# Nanobody contacts on a SnoaL-like domain

This site on a SnoaL-like domain-containing protein poses a problem of mixed chemistry. Aromatic rings and methionines on its helices and strands lie beside glutamates and a lysine, and its loops carry both polar and nonpolar groups. A binder has to cover greasy surface without stranding charges away from water. Here the binder is a 119-residue nanobody, which reaches the site with its framework and its three variable loops, CDR1, CDR2 and CDR3.

Target sequence: MNTQDVANQWKTMCEQGKNLECIEQLYAENIVSREMPGMPNEVTTGKQNVWNKSKAWEDSVESVHASEIGEPVVAGNFFTAKMGFDCTFKEGGRQKMEEVCVYEVKDGKITSEQYFYSMP

Starting nanobody: QVQLVESGGGMVQPGGSLRLSCAASGFTFSHYDMSWVRRAPGKGPEWVSYIYSDDGEPLYADSVKGRFTISRDNAKNTLYLQMNSLKPEDTALYYCARFAPRPFGFHYWGQGTQVTVSS

The predicted pose of the binder on its target:
């Protein structure tokens, strides 16, 4: 699969709410996941660790009111997309959130992801 | 509901010390990692320090390591930042922030407390 194919499958799975399955199927075993540059716990390495982090996030959510998965933009072996959520958290109340993530693809797998989001 | 109120800022000479406090309410304080973030004039936000909820392990930006100490008192719902050996480049508005799980890092910020280090 080329980068566009991976991006298309990524979008389809994310729109269906299959975020954990997306990690299982599309992420490389040695993936590197990065929060905003300079953030504490900026780097998470390994597919299982990324899966565990995503699971913890899902477990913290009480309800999802809306989500938006933007159309991926592909350039070379990278793709990027905007993601938005309107969620109520078990211990945080209701929040609307937006982020951009840049994904790197090698051999039909996502090998790195880098998140960006605004700080107030 | 969630409120974070910073205090303890002020003006000090280089080499001086200040202790910042952040009073938290509206959530179970002991369940959340907490952070200090600063914004110098004309610059974007810079994280300064972080403290885990589970074991209280601190993390520091390289620019403050060895000079600043983060701590928390879960019984008082209060986060602290002890700032020693202050430099003019530490001048900024300092914010207390509640760290949220990915994807958003920090969901709640206080209004900040001003720290000014000058001769």
């Amino acid at each position: 699969m080329n980068t566009q194919d991976v991006a298309n499958q990524w979008k389809t799975m994310c729109e269906q709410g299959k975020n954990l399955e997306c990690i299982e199927q599309l992420y490389a075993e040695n993936i590197v996941s990065r929060e905003m540059p300079g953030m504490p716990n900026e780097v998470t390495t390994g597919k299982q660790n990324v899966w565990n982090k995503s699971k913890a996030w899902e477990d913290s959510v009480e309800s999802v009111h809306a989500s938006e998965i933007g159309e991926p933009v592909v350039a070379g072996n990278f793709f990027t997309a905007k993601m938005g959520f309107d969620c109520t958290f078990k211990e945080g109340g209701r929040q609307k959130m937006e982020e951009v993530c840049v994904y790197e693809v090698k051999d039909g797998k996502i090998t790195s992801e880098q998140y960006f989001y605004s700080m107030p | 509901q969630v409120q974070l109120v910073e205090s303890g800022g002020g003006m000090v000479q280089p080499g001086g010390s200040l202790r910042l406090s952040c009073a938290a309410s509206g959530f179970t304080f002991s369940h959340y990692d907490m952070s200090w973030v600063r914004r110098a004039p004309g610059k974007g936000p810079e994280w300064v320090s972080y403290i885990y909820s589970d074991d209280g392990e601190p993390l520091y930006a390289d620019s403050v390591k060895g000079r600043f100490t983060i701590s928390r008192d879960n019984a008082k719902n209060t986060l602290y930042l002890q700032m020693n050996s202050l430099k003019p480049e530490d001048t900024a508005l300092y914010y207390c922030a509640r760290f949220a799980p990915r994807p958003f890092g920090f969901h709640y910020w206080g209004q900040g407390t001003q720290v000014t280090v000058s001769s």

All structures and binding outcomes here are computed predictions, not measurements. Numbering runs sequentially along each chain and follows no antibody scheme. Each variant is made from, and compared with, the baseline, meaning the best design so far. Mutations are always in the binder.

## CDR3 and CDR1 across the site

The short version for Arg102 to Phe: likely no real change in predicted binding. In the starting design, this CDR3 arginine lies against target Glu35, Lys53 and Tyr115 and hydrogen bonds to the tyrosine. Phenylalanine keeps the Lys53 and Tyr115 packing and adds a backbone hydrogen bond to target Trp57. Removing a positive charge beside the lysine may offset the lost contacts. The baseline keeps arginine.

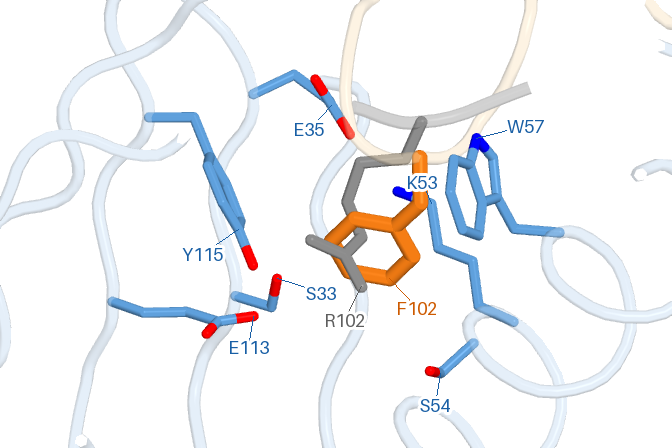
Arg102 to Phe near target Glu35, Lys53, Trp57 and Tyr115, with the old side chain gray, the new one orange and target residues blue. Throughout, dashed lines are the polar contacts of just the one model drawn; the description keeps to bonds found in a majority of the models.

Against the baseline, Tyr32 to His leaves predicted affinity about where it is. The CDR1 tyrosine rests on Glu91 in a target loop, whereas histidine hydrogen bonds to it, and binder Phe99 picks up target Met39. The exchange appears roughly even and is not kept.

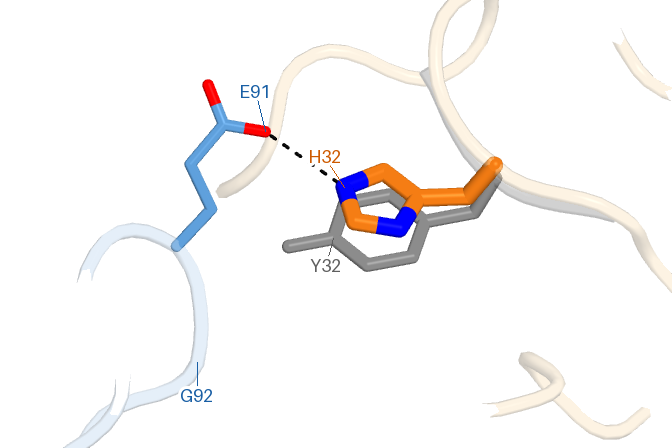
Tyr32 to His beside target Glu91 and Gly92.

Bearing Gly105 to Tyr, the binder is expected to bind with much the same strength. The CDR3 glycine only grazes target Tyr117, while the new ring lies against both that residue and target Met97. Binder Arg102 also reaches target Trp57. The contacts do not explain why the extra packing brings no gain, and glycine stays.

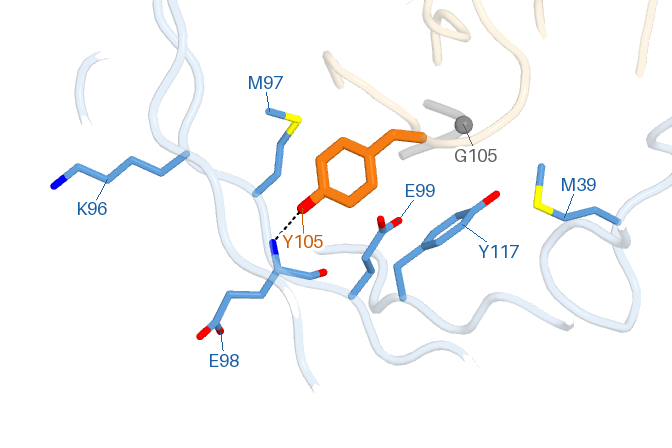
Gly105 to Tyr among target Met39, Met97 and Tyr117.

Flagging Pro101 to Met: probably indistinguishable from the baseline in modelled binding. A glancing contact between this CDR3 proline and target Trp57 gives way to methionine packing on target Ala56. Binder Phe27 gains target Glu91, but binder Trp47 and Arg102 lose their packing on target Met39 and Glu35, respectively. These shifts may cancel, and the baseline stands.

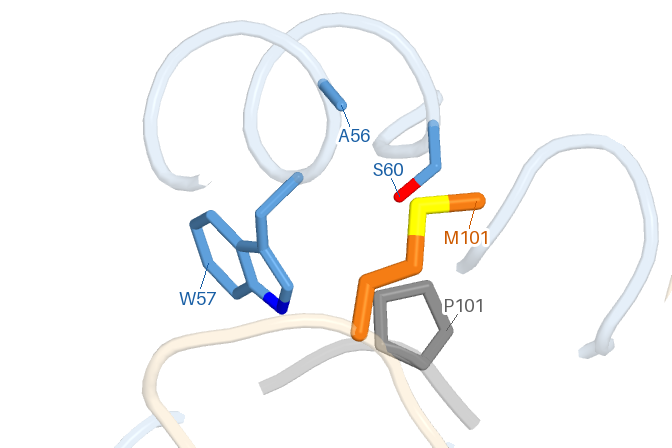
Pro101 to Met alongside target Ala56, Trp57 and Ser60.

As far as predicted binding goes, combining His31 to Tyr, Tyr32 to Asn, Arg98 to Gly and Arg102 to Ile is detrimental. In the baseline, CDR1's His31 has no lasting contact, but Tyr32 and CDR3's Arg98 both hold target Glu91, and Arg102 meets target Glu35, Lys53 and Tyr115. The variant cannot be placed reliably on the target and is dropped. Disturbing two patches at once could be the cause, though no single mutation can be blamed.

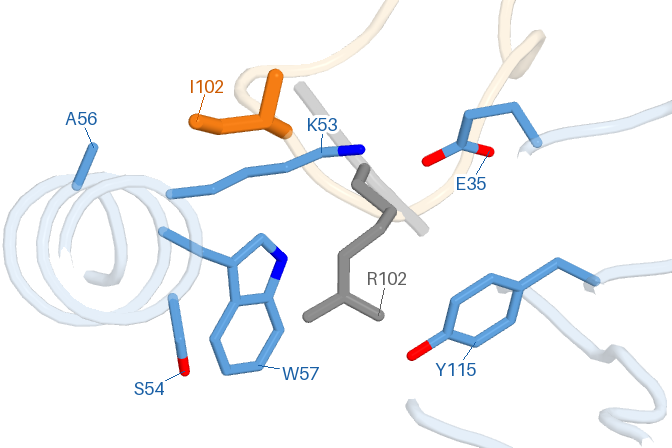
Arg102 to Ile with target Glu35, Lys53, Trp57 and Tyr115.

## CDR2 and the Asn41 loop

Tyr52 to Pro, within CDR2, has a roughly neutral influence on predicted binding. Tyrosine packs against target Asn41 and hydrogen bonds to it, whereas proline makes no consistent contact. That interaction seems dispensable, perhaps because water can satisfy the asparagine about as well. The mutation is not carried forward.

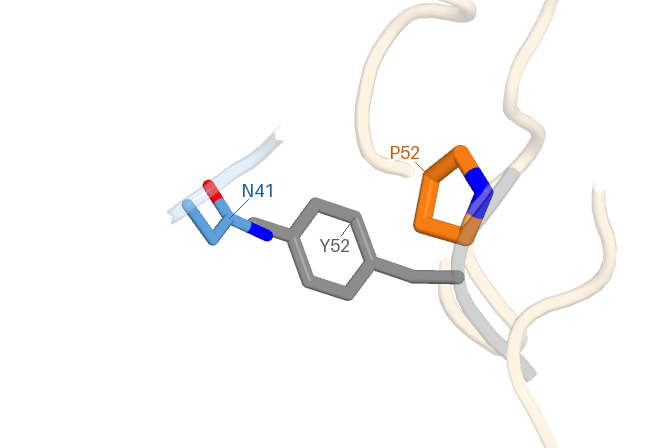
Tyr52 to Pro next to target Asn41.

## The target's strands and flanking loops

The short version for Phe106 to Leu: likely better binding, by prediction. Phenylalanine at this CDR3 position has no settled contact, but leucine nestles against Phe89, Gln95 and Met97 on the target's strands. Binder Arg102 meanwhile loses its packing on target Glu35. The smaller, more flexible side chain plausibly fits a largely nonpolar patch that the rigid ring does not enter. Leu106 joins the baseline.

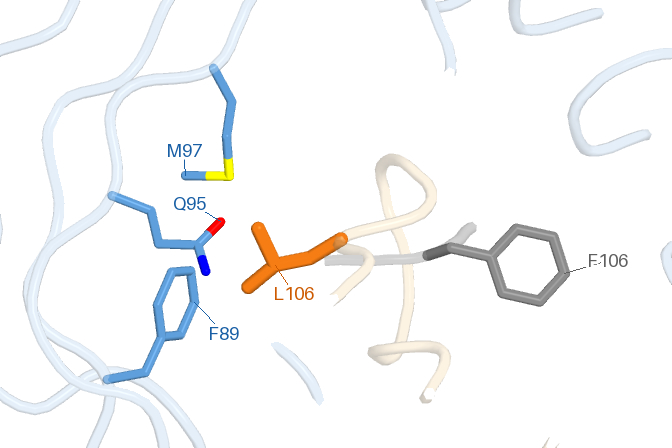
Phe106 to Leu against target Phe89, Gln95 and Met97, with the old binder laid onto the new pose.

Against this baseline, Asp55 to Asn in CDR2 plus Ala100 to Gly, Pro103 to Phe and Phe104 to Pro in CDR3 keep computed affinity about level. Positions 55 and 100 have no regular contact either way. Position 103 moves from target Trp57 and Tyr115 to Tyr117. Pro104 covers fewer target residues than phenylalanine but makes a backbone hydrogen bond to target Trp57. Binder Arg102 gains a salt bridge to target Glu35, while binder Leu106 trades target Met97 for Ser60. Gains and losses seem to balance, and the set is not adopted.

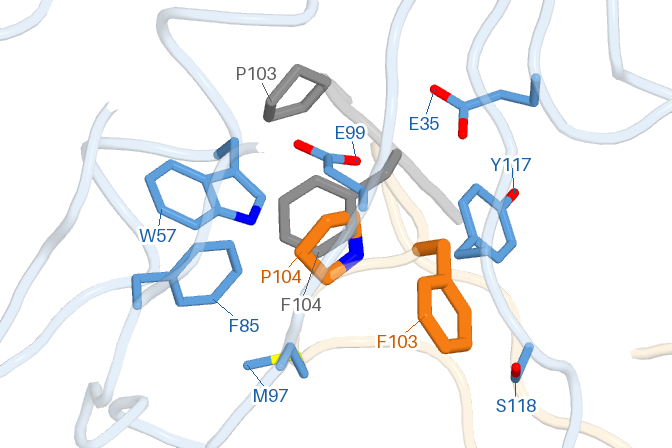
Phe104 to Pro and Pro103 to Phe near target Trp57, Phe85, Glu99 and Tyr117, with the old binder laid onto the new pose.

Bearing Gly26 to Asn, Tyr50 to Ser, Tyr52 to Asn and Phe104 to Arg, the binder is predicted to bind far less strongly. In the baseline, CDR1's Gly26 only skims target Glu91, the two CDR2 tyrosines together cover target Pro40 and Asn41, and Phe104 sits among target Trp57, Phe85, Met97, Glu99 and Tyr117. No dependable pose emerges for the variant, which is discarded. Stripping the CDR2 rings and putting a charge in mostly nonpolar surroundings are both possible causes.

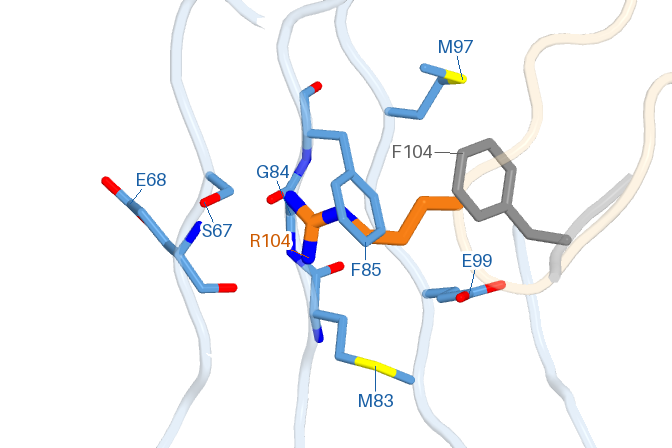
Phe104 to Arg near target Phe85, Met97 and Glu99, with the variant laid onto the earlier design's pose.

Flagging Tyr32 to Trp: probably looser than the baseline in modelled binding. Here the CDR1 tyrosine both hydrogen bonds to target Glu91 and leans on it. The bulkier indole may be hard to accommodate in this particular sequence, but the variant's placement is too uncertain to tell. The baseline keeps tyrosine.

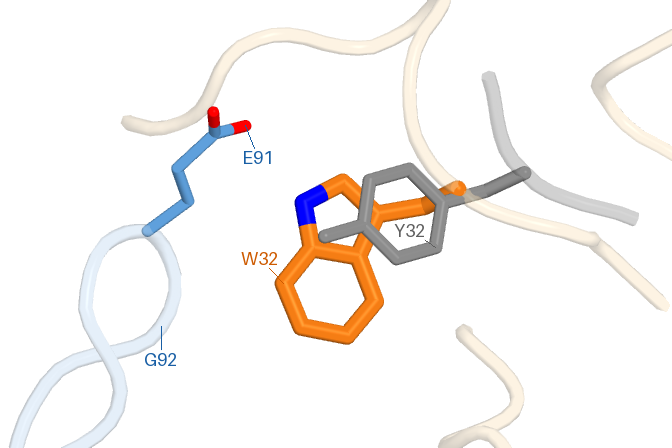
Tyr32 to Trp beside target Glu91 and Gly92.

## The CDR3 tip around Trp57 and Glu35

As far as predicted binding goes, Pro103 to Gly is about neutral. Proline's ring lies against target Trp57 and Tyr115. Glycine gives up that packing and instead hydrogen bonds through its backbone to target Glu35, which apparently compensates. The baseline is unchanged.

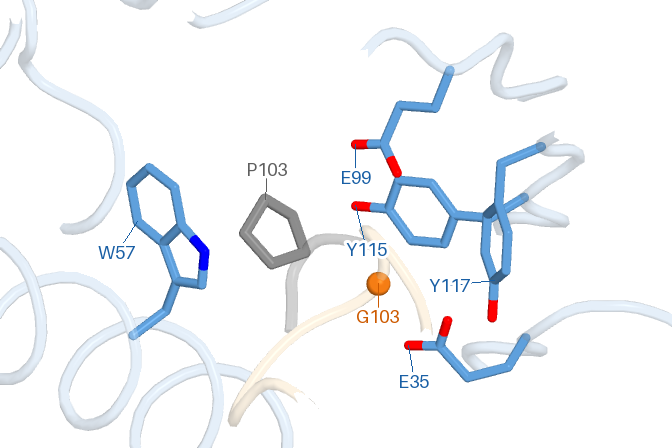
Pro103 to Gly among target Glu35, Trp57 and Tyr115.

Phe104 to Asn, within CDR3, has little influence on computed binding. The ring's broad packing shrinks to faint contacts with target Glu35, Met97, Glu99 and Tyr117, and binder Leu106 also loses target Met97. The contacts do not account for this tolerance, which suggests that a well-surrounded side chain need not be essential. Asparagine is not taken forward.

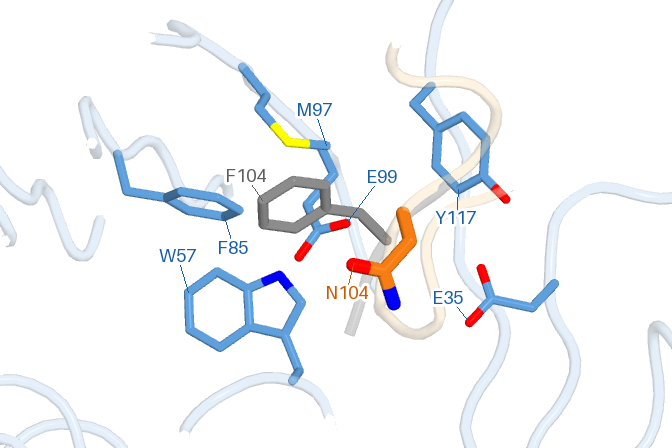
Phe104 to Asn with target Trp57, Phe85, Met97, Glu99 and Tyr117.

The short version for Tyr32 to Trp, Phe99 to Ile, Pro103 to Gly and Phe104 to Pro together: likely better binding, as computed. Trp32 retains tyrosine's hydrogen bond and packing with target Glu91, while Ile99 has only a trace of phenylalanine's contact with target Met39. Gly103 and Pro104 form backbone hydrogen bonds to target Glu35 and Trp57, respectively, and the proline rests on target Met97, Glu99 and Tyr117. Binder Arg102 exchanges its hydrogen bond to target Tyr115 for a salt bridge to target Glu35. Binder Arg39 and Leu59 let go of target Pro120 and Pro40.

A flexible glycine beside a rigid proline may shape a turn that suits this surface, but the credit belongs to the set. Alone, Trp32 is predicted to hurt and Gly103 to make no difference, so context appears to matter. All four mutations enter the baseline.

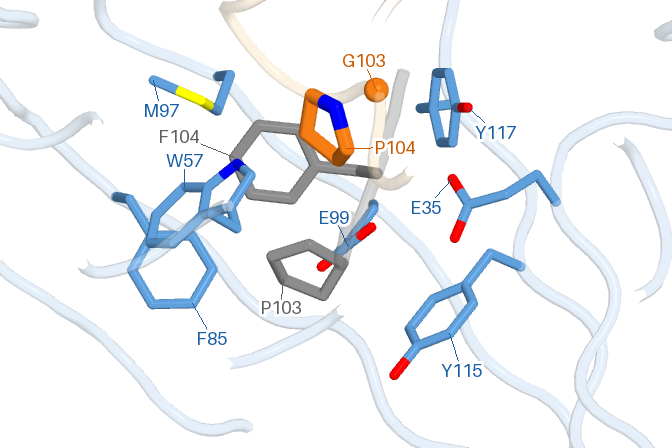
Phe104 to Pro and Pro103 to Gly facing target Glu35, Trp57, Met97, Glu99 and Tyr117.

## CDR3 along Phe85, Phe89 and Gln95

Against this baseline, Tyr50 to Arg, Ala100 to Ser, Leu106 to Tyr and Tyr108 to Asn sharply lower predicted affinity. Before mutation, CDR2's Tyr50 holds target Pro40 and Asn41. In CDR3, Ala100 brushes target Met39, Leu106 fits against target Trp57, Ser60 and Phe89, and Tyr108 hydrogen bonds to target Gln95 and the Gly92 backbone. The variant has no trustworthy pose, so the loss of several anchors is only an inferred cause. None of the mutations is kept.

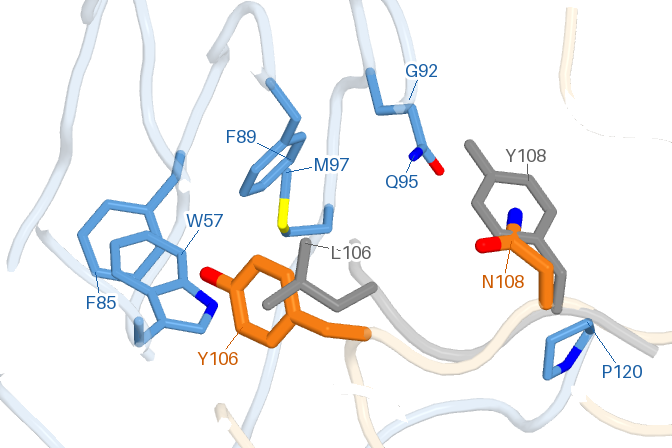
Leu106 to Tyr and Tyr108 to Asn near target Trp57, Phe89, Gly92 and Gln95, with the variant laid onto the earlier design's pose.

Bearing Pro104 to Met, the binder is expected to bind less strongly. Methionine keeps the backbone hydrogen bond to target Trp57 and the contact with target Glu99, but its other packing shifts from target Met97 and Tyr117 to Trp57 and Phe85. Binder Arg102 loses its salt bridge to target Glu35, although some framework and CDR2 contacts return. In this version of the loop, proline may help hold its neighbors in place. Pro104 stays.

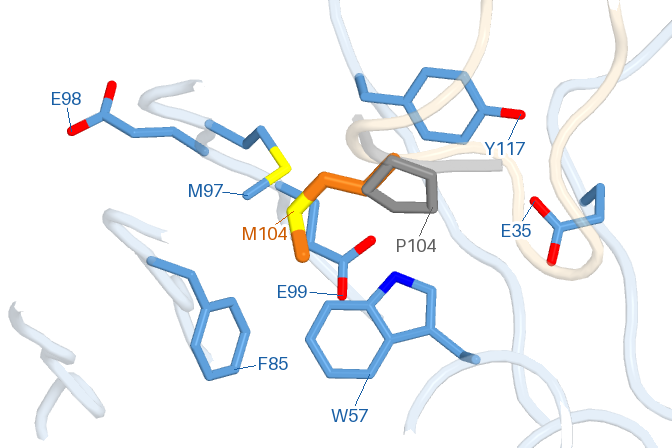
Pro104 to Met among target Glu35, Trp57, Phe85, Met97 and Glu99.

Flagging Leu106 to Ile: probably looser than the baseline, by prediction. Leucine spans target Trp57, Ser60 and Phe89, whereas isoleucine reaches only Phe89, and binder Tyr108 loses its hydrogen bond to target Gln95. The isomers are similarly greasy, so shape is the likely cause, with isoleucine branching closer to the backbone. Leucine is retained.

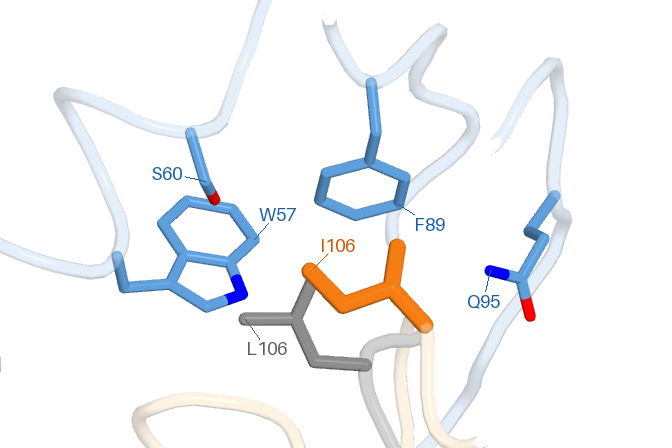
Leu106 to Ile with target Trp57, Ser60, Phe89 and Gln95.

## The Glu91 and Met39 loops

As far as modelled binding goes, Thr28 to Pro and Ser35 to Met in CDR1, with Ile99 to Leu and Pro101 to Glu in CDR3, are strongly detrimental. Thr28 hydrogen bonds to target Glu91 through both backbone and side chain, and proline, lacking an amide hydrogen and a hydroxyl, does neither. Met35 and Leu99 replace marginal contacts with packing on target Met39, but binder Tyr50 loses target Asn41 and binder Trp47 loses target Gly38. Glu101 lies against target Lys53, as proline does. The lost hydrogen bonds may outweigh the new packing, and the set is dropped.

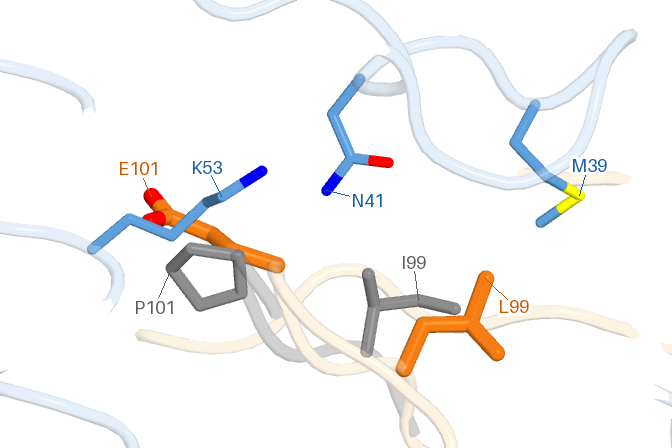
Pro101 to Glu and Ile99 to Leu near target Met39, Asn41 and Lys53.

Thr28 to Glu, Ser35 to Arg, Arg102 to Ile and Tyr108 to Arg, within CDR1 and CDR3, heavily disfavor predicted binding. Baseline Ser35 scarcely reaches target Pro40, but the others make polar links: Thr28 to target Glu91, Arg102 by salt bridges to target Glu35 and Glu99, and Tyr108 to target Gly92 and Gln95. The variant's position is unresolved. Replacing those partners and bringing an acid toward target Glu91 could both contribute. The baseline holds.

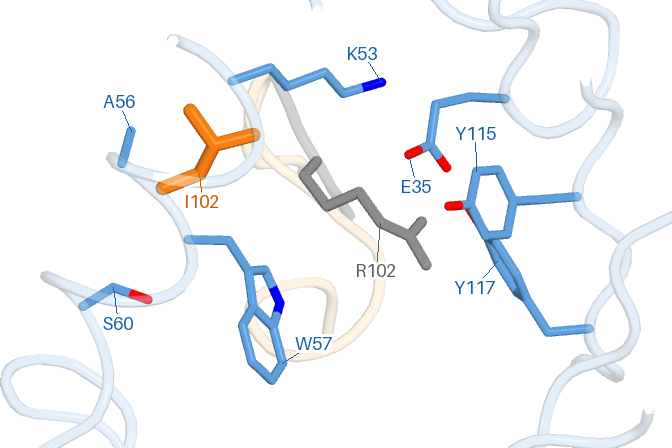
Arg102 to Ile surrounded by target Glu35, Lys53, Trp57 and Tyr115.

The short version for His31 to Lys, Ser53 to Ala, Asp54 to Gly and Pro58 to Ile: likely better predicted binding. In CDR1, histidine has no stable contact, whereas the longer, positively charged lysine forms a salt bridge with target Glu91. The three CDR2 positions make no lasting contact before or after, yet binder Tyr50 and Ile99 now pack against target Met39, and binder Leu59 regains target Pro40. Both the charge pair and an indirect adjustment of CDR2 may help, since no variant separates them. All four mutations are kept.

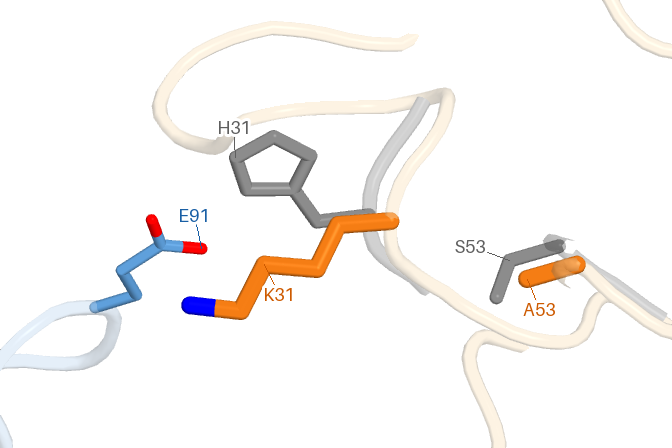
His31 to Lys and Ser53 to Ala, shown with target Glu91.

## The whole interface

This last variant is the best overall. It carries Lys31, Trp32, Ala53, Gly54, Ile58, Ile99, Gly103, Pro104 and Leu106, and is predicted to bind far better than the starting nanobody, with moderate confidence in the modelled interface.

Final nanobody: QVQLVESGGGMVQPGGSLRLSCAASGFTFSKWDMSWVRRAPGKGPEWVSYIYAGDGEILYADSVKGRFTISRDNAKNTLYLQMNSLKPEDTALYYCARIAPRGPGLHYWGQGTQVTVSS

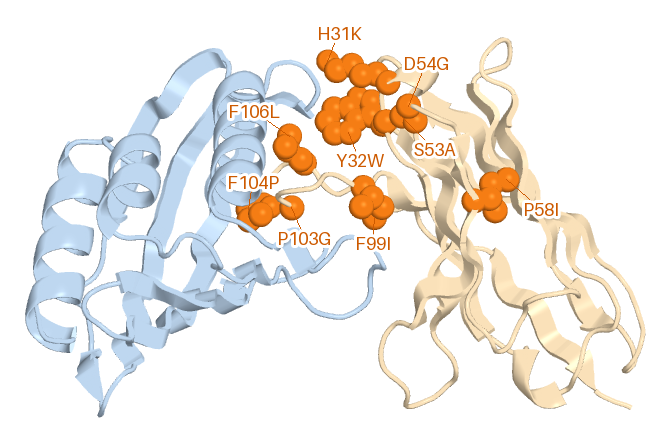
The whole final complex, with the target pale blue, the binder pale orange and side chains that differ from the start as orange spheres.

The predictions most clearly favor leucine at binder position 106, fitted against target Trp57, Ser60 and Phe89. Both phenylalanine and isoleucine fare worse in direct comparisons. Nearby, they favor a compact Gly103 and Pro104 pair that offers backbone hydrogen bonds to target Glu35 and Trp57, though its benefit appears only in combination with other mutations. Binder Arg102 pairs with target Glu35 and Glu99, but phenylalanine does about as well in the starting loop.

Around target Glu91, the favored design supplies hydrogen bond donors and positive charge through Thr28, Lys31, Trp32 and Arg98. It covers the target's Met39 to Asn41 loop with aromatic Trp47 and Tyr50, helped by aliphatic Leu59 and Ile99. Binder Tyr108 hydrogen bonds to target Gly92 and Gln95, and binder Trp109 rests on target Met119 and Pro120. Most of these roles are inferred from contacts and grouped mutations.

The predictions argue against replacing Pro104 with methionine in the final loop, and against changing several anchors together: every variant that alters Thr28, Tyr50, Arg98 or Tyr108 fares worse, always alongside other mutations. Added bulk at positions 101 or 105 alone brings no expected gain. They favor side chains that match the shape of the nonpolar surface while keeping the target's polar groups partnered.